Scientist: The target is a carboxymuconolactone decarboxylase family protein from Streptomycetaceae.

Target sequence: MTSPSPAPTGTGSGTNADADAPRLDPTASVDAMRALAELTQVAGQDLPPALTELVSLHVSRLNGCAYCTGLHHEGALAAGQSAAKLTRLDSWEDSSDFTPTERAALALAEHLTRPTGGAVPAPVRAEAVRRLGDRSANRLVWTIATTNAWNRVGVAAAVAR

Starting minibinder: NEDILFQLKYAYVLFVVMLLAKFRNILERYKDSSEEERLKLAKKVEKSETKRHTKMVEKILSQ

Predicted structure:
């Protein structure tokens, strides 16, 4: 477990260093992927897919997981979100395209994805509960958590950057 | 090349584990529903997950 070096050795040109480096392979632990998939299904239970895909897309963009971003973009479209709305997601605070419920969910997602070392601010918690109800807000916490986990797995797999 | 095959493997394993989780949910949450209703739900889930998977495969193969 004492990893010797996180050194970035994959940037050399003309040497194919990226192609020769060992890859991290999350599929080597299919049992872990299966368990995370089960948690993902539980986390999304009874939440509208249009909401969860939108939130998971945003989280995936924040975490720089290109694979997850593509996956949730397709999922959001399939759940009824419009492509035009999705192009505004990075600036959602300045857009009128997002409902109060979506805005509450996106704010919660940002605080849970890029925490500043403290509790989620009381106004953010209150608005999530007000708009979603207590049960759904707490379900959404798990949706955000599992998306963050999949984002780490996807980045470790390095399938698209 | 090996990089493309690795990406396809990841996409396929993810597709399989997610689809199985959704099927298990149908069997458990709709156990008191008719067999016809469970089959209809399973077909809908399979179709949507397959479509999403196919889109990701297309992206991998086009890079």
């Amino acid at each position: 477990m004492t990893s010797p070096s996180p050194a970035p050795t994959g940037t050399g040109s003309g040497t194919n260093a990226d192609a020769d480096a060992p890859r991290l392979d999350p599929t080597a632990s299919v049992d872990a992927m299966r368990a995370l998939a089960e948690l993902t299904q539980v986390a999304g239970q009874d939440l509208p897919p249009a909401l969860t895909e939108l939130v998971s897309l945003h989280v995936s963009r924040l975490n720089g997981c290109a694979y997850c971003t593509g996956l949730h973009h397709e999922g959001a479209l399939a759940a009824g979100q419009s492509a035009a709305k999705l192009t505004r997601l990075d600036s959602w605070e300045d857009s009128s395209d997002f409902t109060p419920t979506e805005r509450a969910a996106l704010a919660l997602a940002e605080h849970l994805t890029r925490p500043t070392g403290g509790a989620v601010p009381a106004p953010v918690r209150a608005e999530a509960v007000r708009r979603l109800g207590d049960r759904s807000a707490n379900r959404l916490v798990w949706t955000i958590a599992t998306t963050n986990a999949w984002n780490r797995v996807g980045v470790a797999a390095a399938v698209a950057r | 090349n090996e990089d493309i095959l690795f990406q396809l493997k990841y996409a396929y394993v993810l597709f399989v584990v997610m689809l199985l989780a959704k099927f298990r949910n149908i069997l458990e949450r709709y156990k008191d529903s008719s067999e016809e209703e469970r089959l209809k739900l399973a077909k809908k889930v399979e179709k949507s997950e397959t479509k999403r998977h196919t889109k990701m495969v297309e992206k991998i193969l086009s890079q």

Colleague: All the structures and outcomes here come from computational prediction, not from laboratory measurement.

Scientist: What does R29K do in the binder's first helix?

Colleague: Predicted binding stays about the same. Arg29 packs against the target's Gln45 and forms a salt bridge with its Asp46. Lysine loses the packing but keeps the bridge, so either positive side chain seems adequate. The edit is not kept.

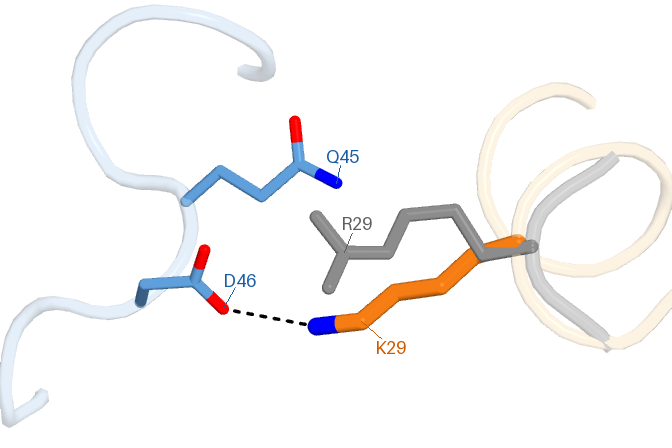
R29K beside the target's Gln45 and Asp46, with the old side chain gray, the new one orange and target residues blue. Here and below, any dashes link polar atoms that lie close in one sampled model; the discussion ignores those that don't recur across predictions.

Scientist: And R52E, in the second helix?

Colleague: That variant is predicted to bind more weakly, so Arg52 stays. Arginine pairs with the target's Glu53 and lies against Leu71 and Glu74, while glutamate retains only Leu71. A negative charge probably suits this acidic patch poorly, even though the binder's Lys55 gains a salt bridge to Glu74.

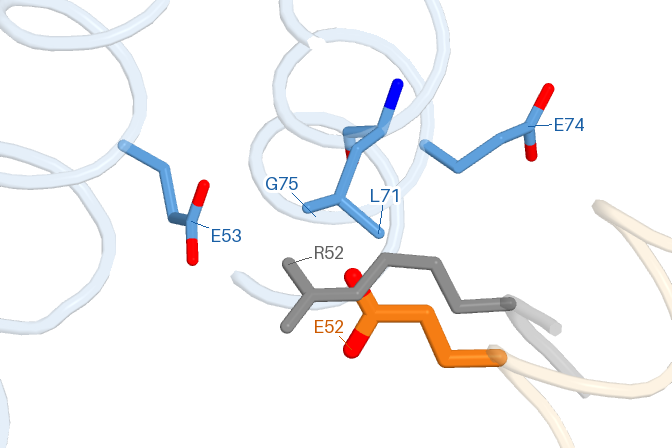
R52E with the target's Glu53, Leu71, Glu74 and Gly75.

Scientist: How about M56L, on the same helix?

Colleague: The prediction shows no real change. Met56 covers the target's Tyr67, Gly70 and Leu71. Leucine, similarly hydrophobic, misses Gly70 but holds the larger residues, which may be enough. Methionine remains.

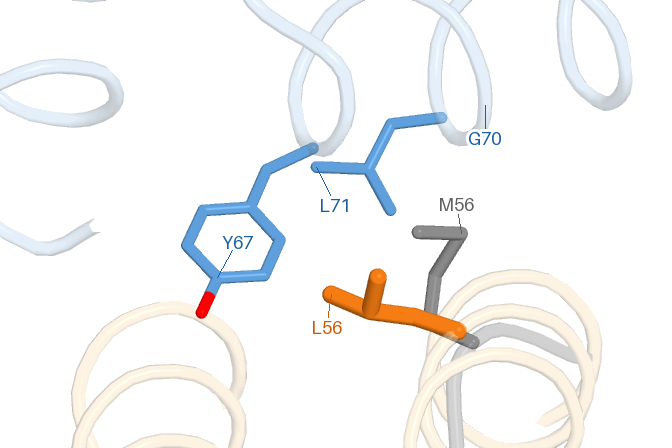
M56L with the target's Tyr67, Gly70 and Leu71.

Scientist: What happens with F6M, early in the first helix?

Colleague: It is expected to bind about as well, and is not adopted. Phe6 rests on the target's Arg23, Asp25, Ala157 and Val159. Methionine gives up Ala157 and Val159 at no evident cost.

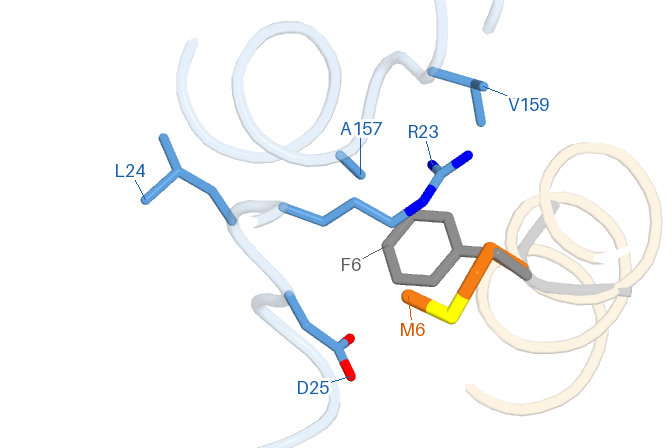
F6M among the target's Arg23, Asp25, Ala157 and Val159.

Scientist: What about M56Y?

Colleague: Tyrosine is predicted to bind more weakly and is dropped. It touches the target's Tyr67 but loses both Gly70 and Leu71. The rigid ring may be unable to settle where methionine and leucine reach Leu71.

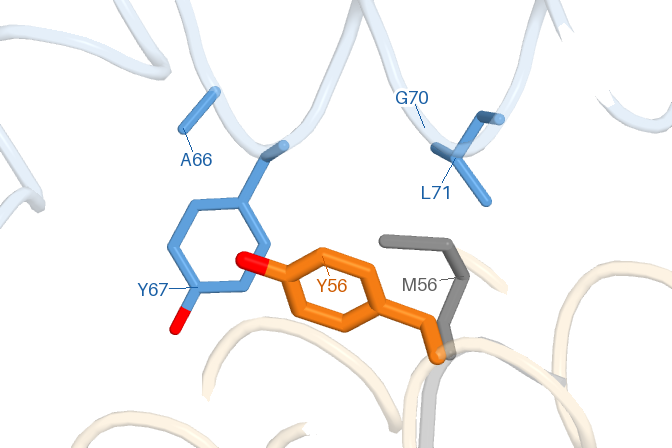
M56Y near the target's Tyr67, Gly70 and Leu71.

Scientist: And F6L?

Colleague: Predicted binding is essentially unchanged. Of the target residues that Phe6 touches, leucine reaches only Arg23, suggesting that the ring's wider coverage adds little. The starting sequence is still the best design so far.

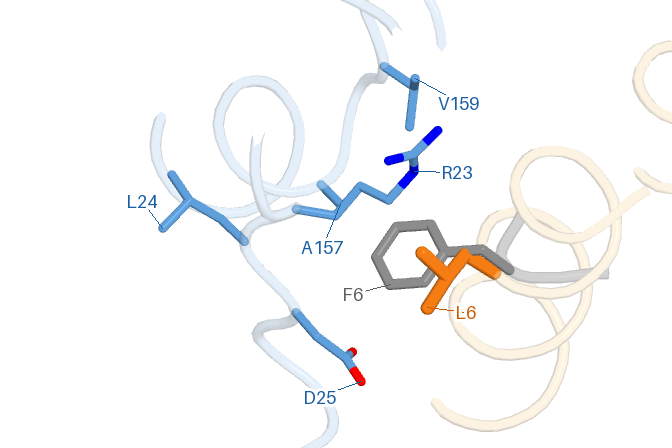
F6L among the target's Arg23, Asp25, Ala157 and Val159.

Scientist: What does M18S do, midway along the first helix?

Colleague: It makes little difference to the prediction and is left out. Met18 lies against the target's Ala37 and Thr40, whereas the small, polar serine only grazes Ala37. That packing appears dispensable in this design.

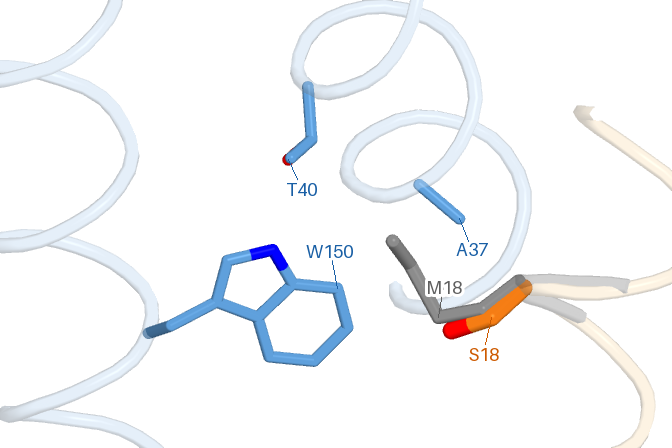
M18S with the target's Ala37, Thr40 and Trp150.

Scientist: How does F6V fare?

Colleague: It comes out level in predicted binding, so Phe6 stays. Valine keeps the target's Arg23 and Val159 while losing Asp25 and Ala157, and the binder's Tyr10 picks up Gly154. This position seems to accept hydrophobic side chains of various sizes.

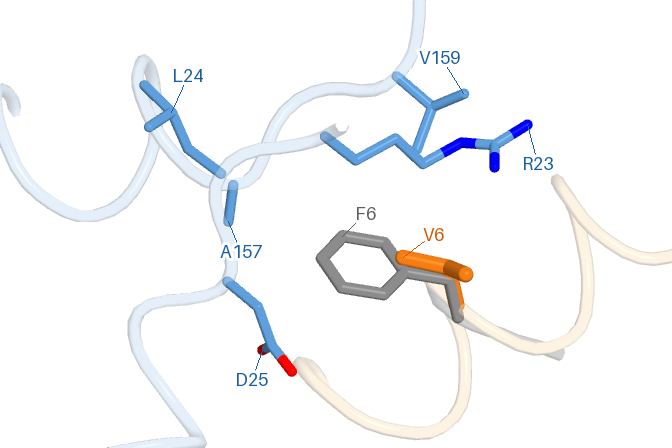
F6V among the target's Arg23, Asp25, Ala157 and Val159.

Scientist: What about K9T and L14K together?

Colleague: The pair is predicted to bind far more weakly and is discarded. Originally, Lys9 makes a salt bridge with the target's Asp25 and a hydrogen bond with Thr27, while Leu14 nestles against Met33, Tyr67 and Trp150. The variant cannot be placed reliably, so its contacts are unknown. Losing the bridge or burying a charge could each hurt.

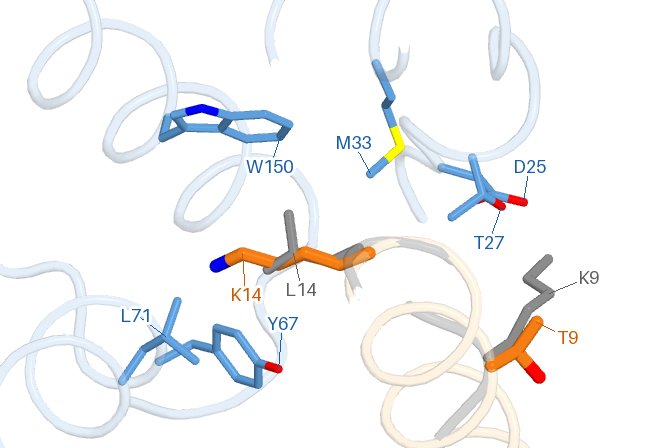
K9T and L14K, laid onto the earlier design's pose, with the target's Asp25, Thr27, Met33, Tyr67 and Trp150.

Scientist: And Y10L?

Colleague: With leucine, the binder is expected to bind more weakly. Tyr10 spans the target's Met33, Tyr67, Val153 and Ala157, but leucine merely brushes Thr27, Met33 and Ala157. It is probably too small to fill this hydrophobic space, and tyrosine is retained.

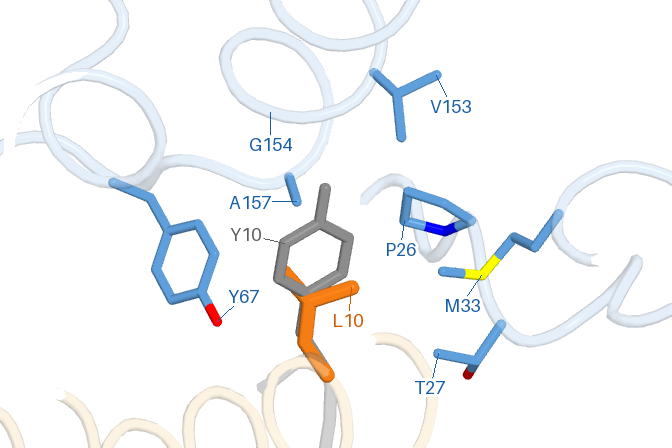
Y10L with the target's Thr27, Met33, Tyr67, Val153 and Ala157.

Scientist: What comes of Y12E with R24K?

Colleague: This variant is predicted to bind more tightly and becomes the best design so far. Binder position 12 has no consistent target contact with either residue. Lys24 preserves Arg24's packing and salt bridge with the target's Glu38, without the close approach to the positive Arg34. Less repulsion is a plausible reason, but neither edit is tested alone.

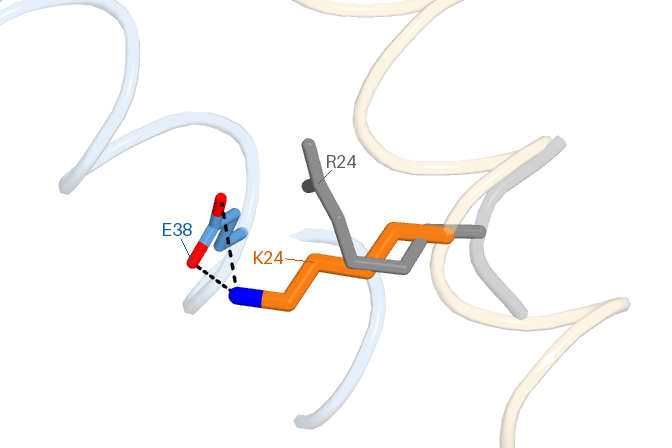
R24K beside the target's Glu38.

Scientist: From there, what about K24R, R29Q and M56R?

Colleague: Together they are predicted to bind much more weakly, and none is kept. Arg24 again approaches the target's Arg34, Gln29 keeps Gln45 but cannot form the salt bridge to Asp46, and Arg56 holds Tyr67 without Gly70 or Leu71. The binder's Lys59 also loses its bridge to Glu74, though Lys55 gains one. Any of these edits could contribute.

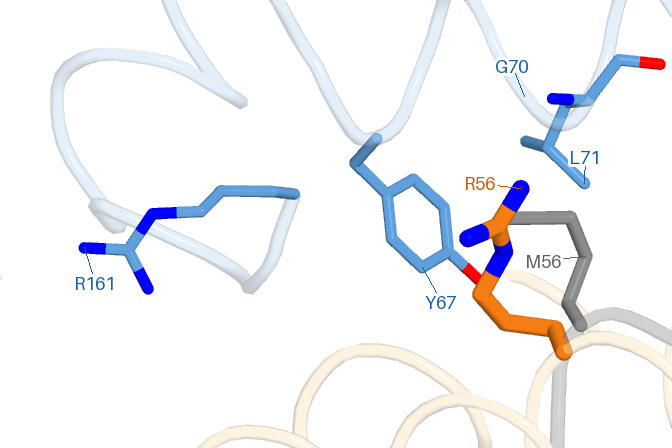
M56R with the target's Tyr67, Gly70, Leu71 and Arg161.

Scientist: How does L14F do?

Colleague: It is predicted to bind more tightly, making it the best design so far. Phe14 keeps leucine's contacts with the target's Tyr67 and Trp150 and trades Met33 for Leu71. The binder's Tyr10 now reaches Met33, and Arg52 gains a hydrogen bond to Leu71's backbone. The larger ring likely fills this aromatic pocket more fully.

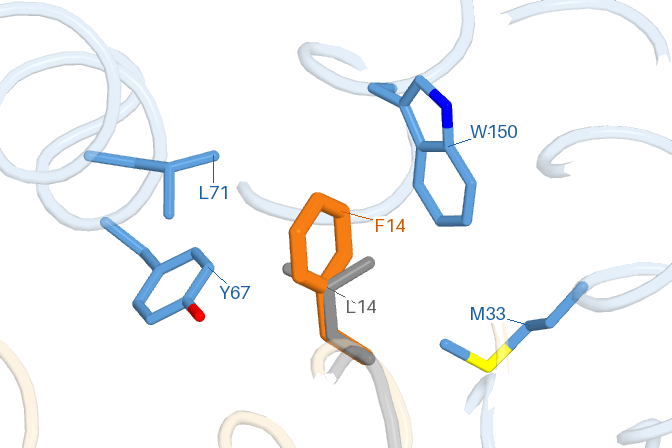
L14F among the target's Met33, Tyr67, Leu71 and Trp150.

Scientist: And A11N, a helical turn away?

Colleague: Asparagine is expected to bind far more weakly, so Ala11 stays. Both residues pack against the target's Tyr67, and asparagine even adds a hydrogen bond to it. However, the binder's Tyr10 and Val13 lose Met33. The extra bulk may push the helix out of place, costing more than the bond returns.

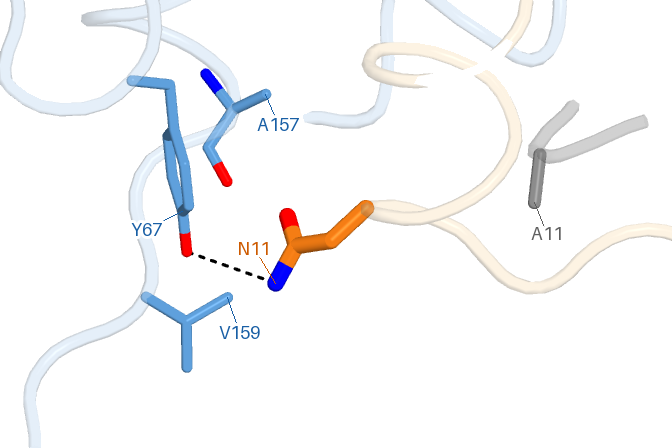
A11N near the target's Tyr67, Ala157 and Val159, with the old binder laid onto the new pose.

Scientist: What about L20E, L27E and V57S?

Colleague: This combination is predicted to bind more tightly and is carried forward as the best design so far. Leu20 has no lasting target contact, whereas Glu20 forms a salt bridge with the target's Arg34. Binder positions 27 and 57 make no stable contact before or after. Elsewhere, Met18 gains the target's Trp150 and Arg52 gains Gly75. The bridge is an appealing explanation, though its share is not isolated.

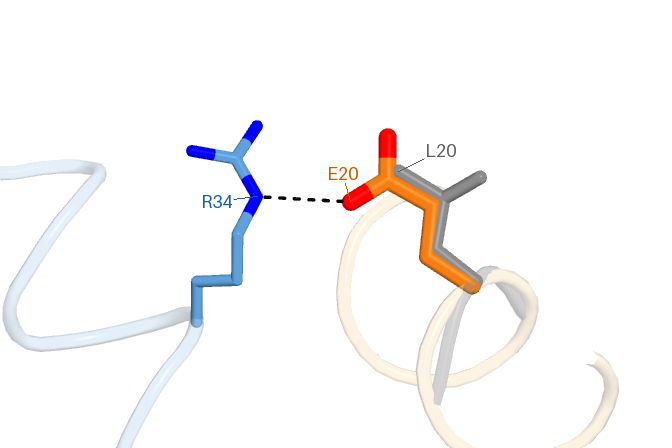
L20E beside the target's Arg34.

Scientist: What happens with F14Y, A21L and N25Y?

Colleague: The variant is predicted to bind much more weakly and is set aside. Tyr14 touches the same target residues as Phe14. Leu21 adds Gln41 to alanine's Ala37 and Glu38, and Tyr25 replaces a hydrogen bond to Gln45 with packing on Gln41. Meanwhile, the binder's Val17 loses Met33 and Ala37, and Met18 loses Thr40. Added bulk may lift the helix, but no single edit can be blamed.

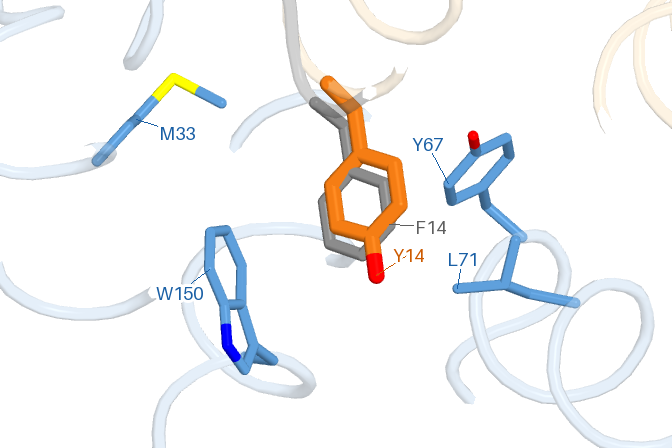
F14Y among the target's Met33, Tyr67, Leu71 and Trp150.

Scientist: And F6V, A21L and M56T?

Colleague: These too are predicted to bind far more weakly, and are not kept. On the target, Val6 touches only Ala157, Thr56 only Tyr67, and Leu21 again extends to Gln41. The binder's Val17 and Met18 lose the same contacts as in the previous trial. That casts suspicion on the shared A21L, although losing Leu71 at position 56 could also matter.

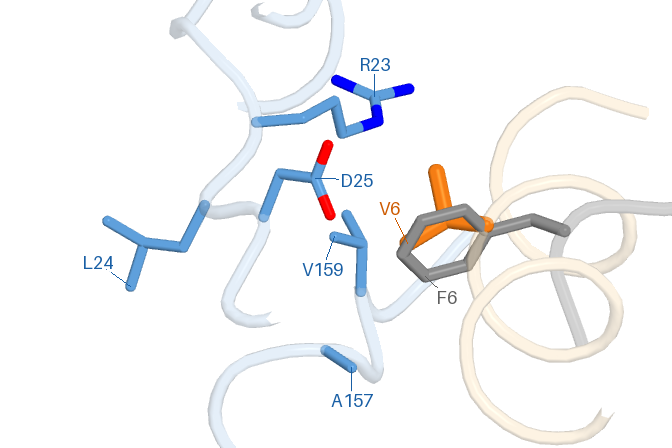
F6V with the target's Arg23, Asp25, Ala157 and Val159.

Scientist: Which design is best overall?

Colleague: The one carrying Y12E, L14F, L20E, R24K, L27E and V57S. It is predicted to bind far more tightly than the start, with a confidently modelled interface.

Final sequence: NEDILFQLKYAEVFFVVMLEAKFKNIEERYKDSSEEERLKLAKKVEKSETKRHTKMSEKILSQ

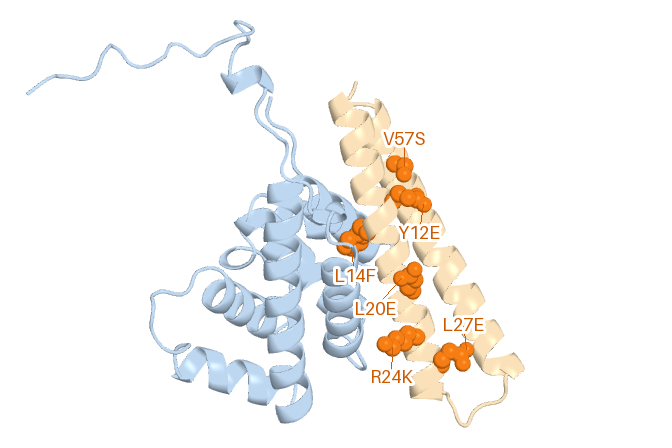
The final complex, with the target pale blue, the binder pale orange and side chains that differ from the start as orange spheres.

Scientist: So what does this target want from a binder?

Colleague: The predictions favor a hydrophobic core with aromatic anchors: the binder's Tyr10 against the target's Met33, Tyr67 and Val153, and Phe14 against Tyr67, Leu71 and Trp150. Alongside them, Val13 and Val17 cover Met33, and position 56 suits methionine or leucine reaching Leu71. Alanine is favored at 11 and probably at 21, while 6 and 18 tolerate smaller residues when changed alone.

Around that core, the predictions favor complementary charges, most clearly the binder's Arg52 opposite the target's Glu53. With less direct evidence, they support Lys9 facing Asp25, Glu20 facing Arg34, Lys24 facing Glu38, and a positive residue at 29 facing Asp46. They argue against shrinking Tyr10, enlarging Ala11, or placing an acid at 52 or tyrosine at 56, and more tentatively against a charge at 14 or bulk at 21.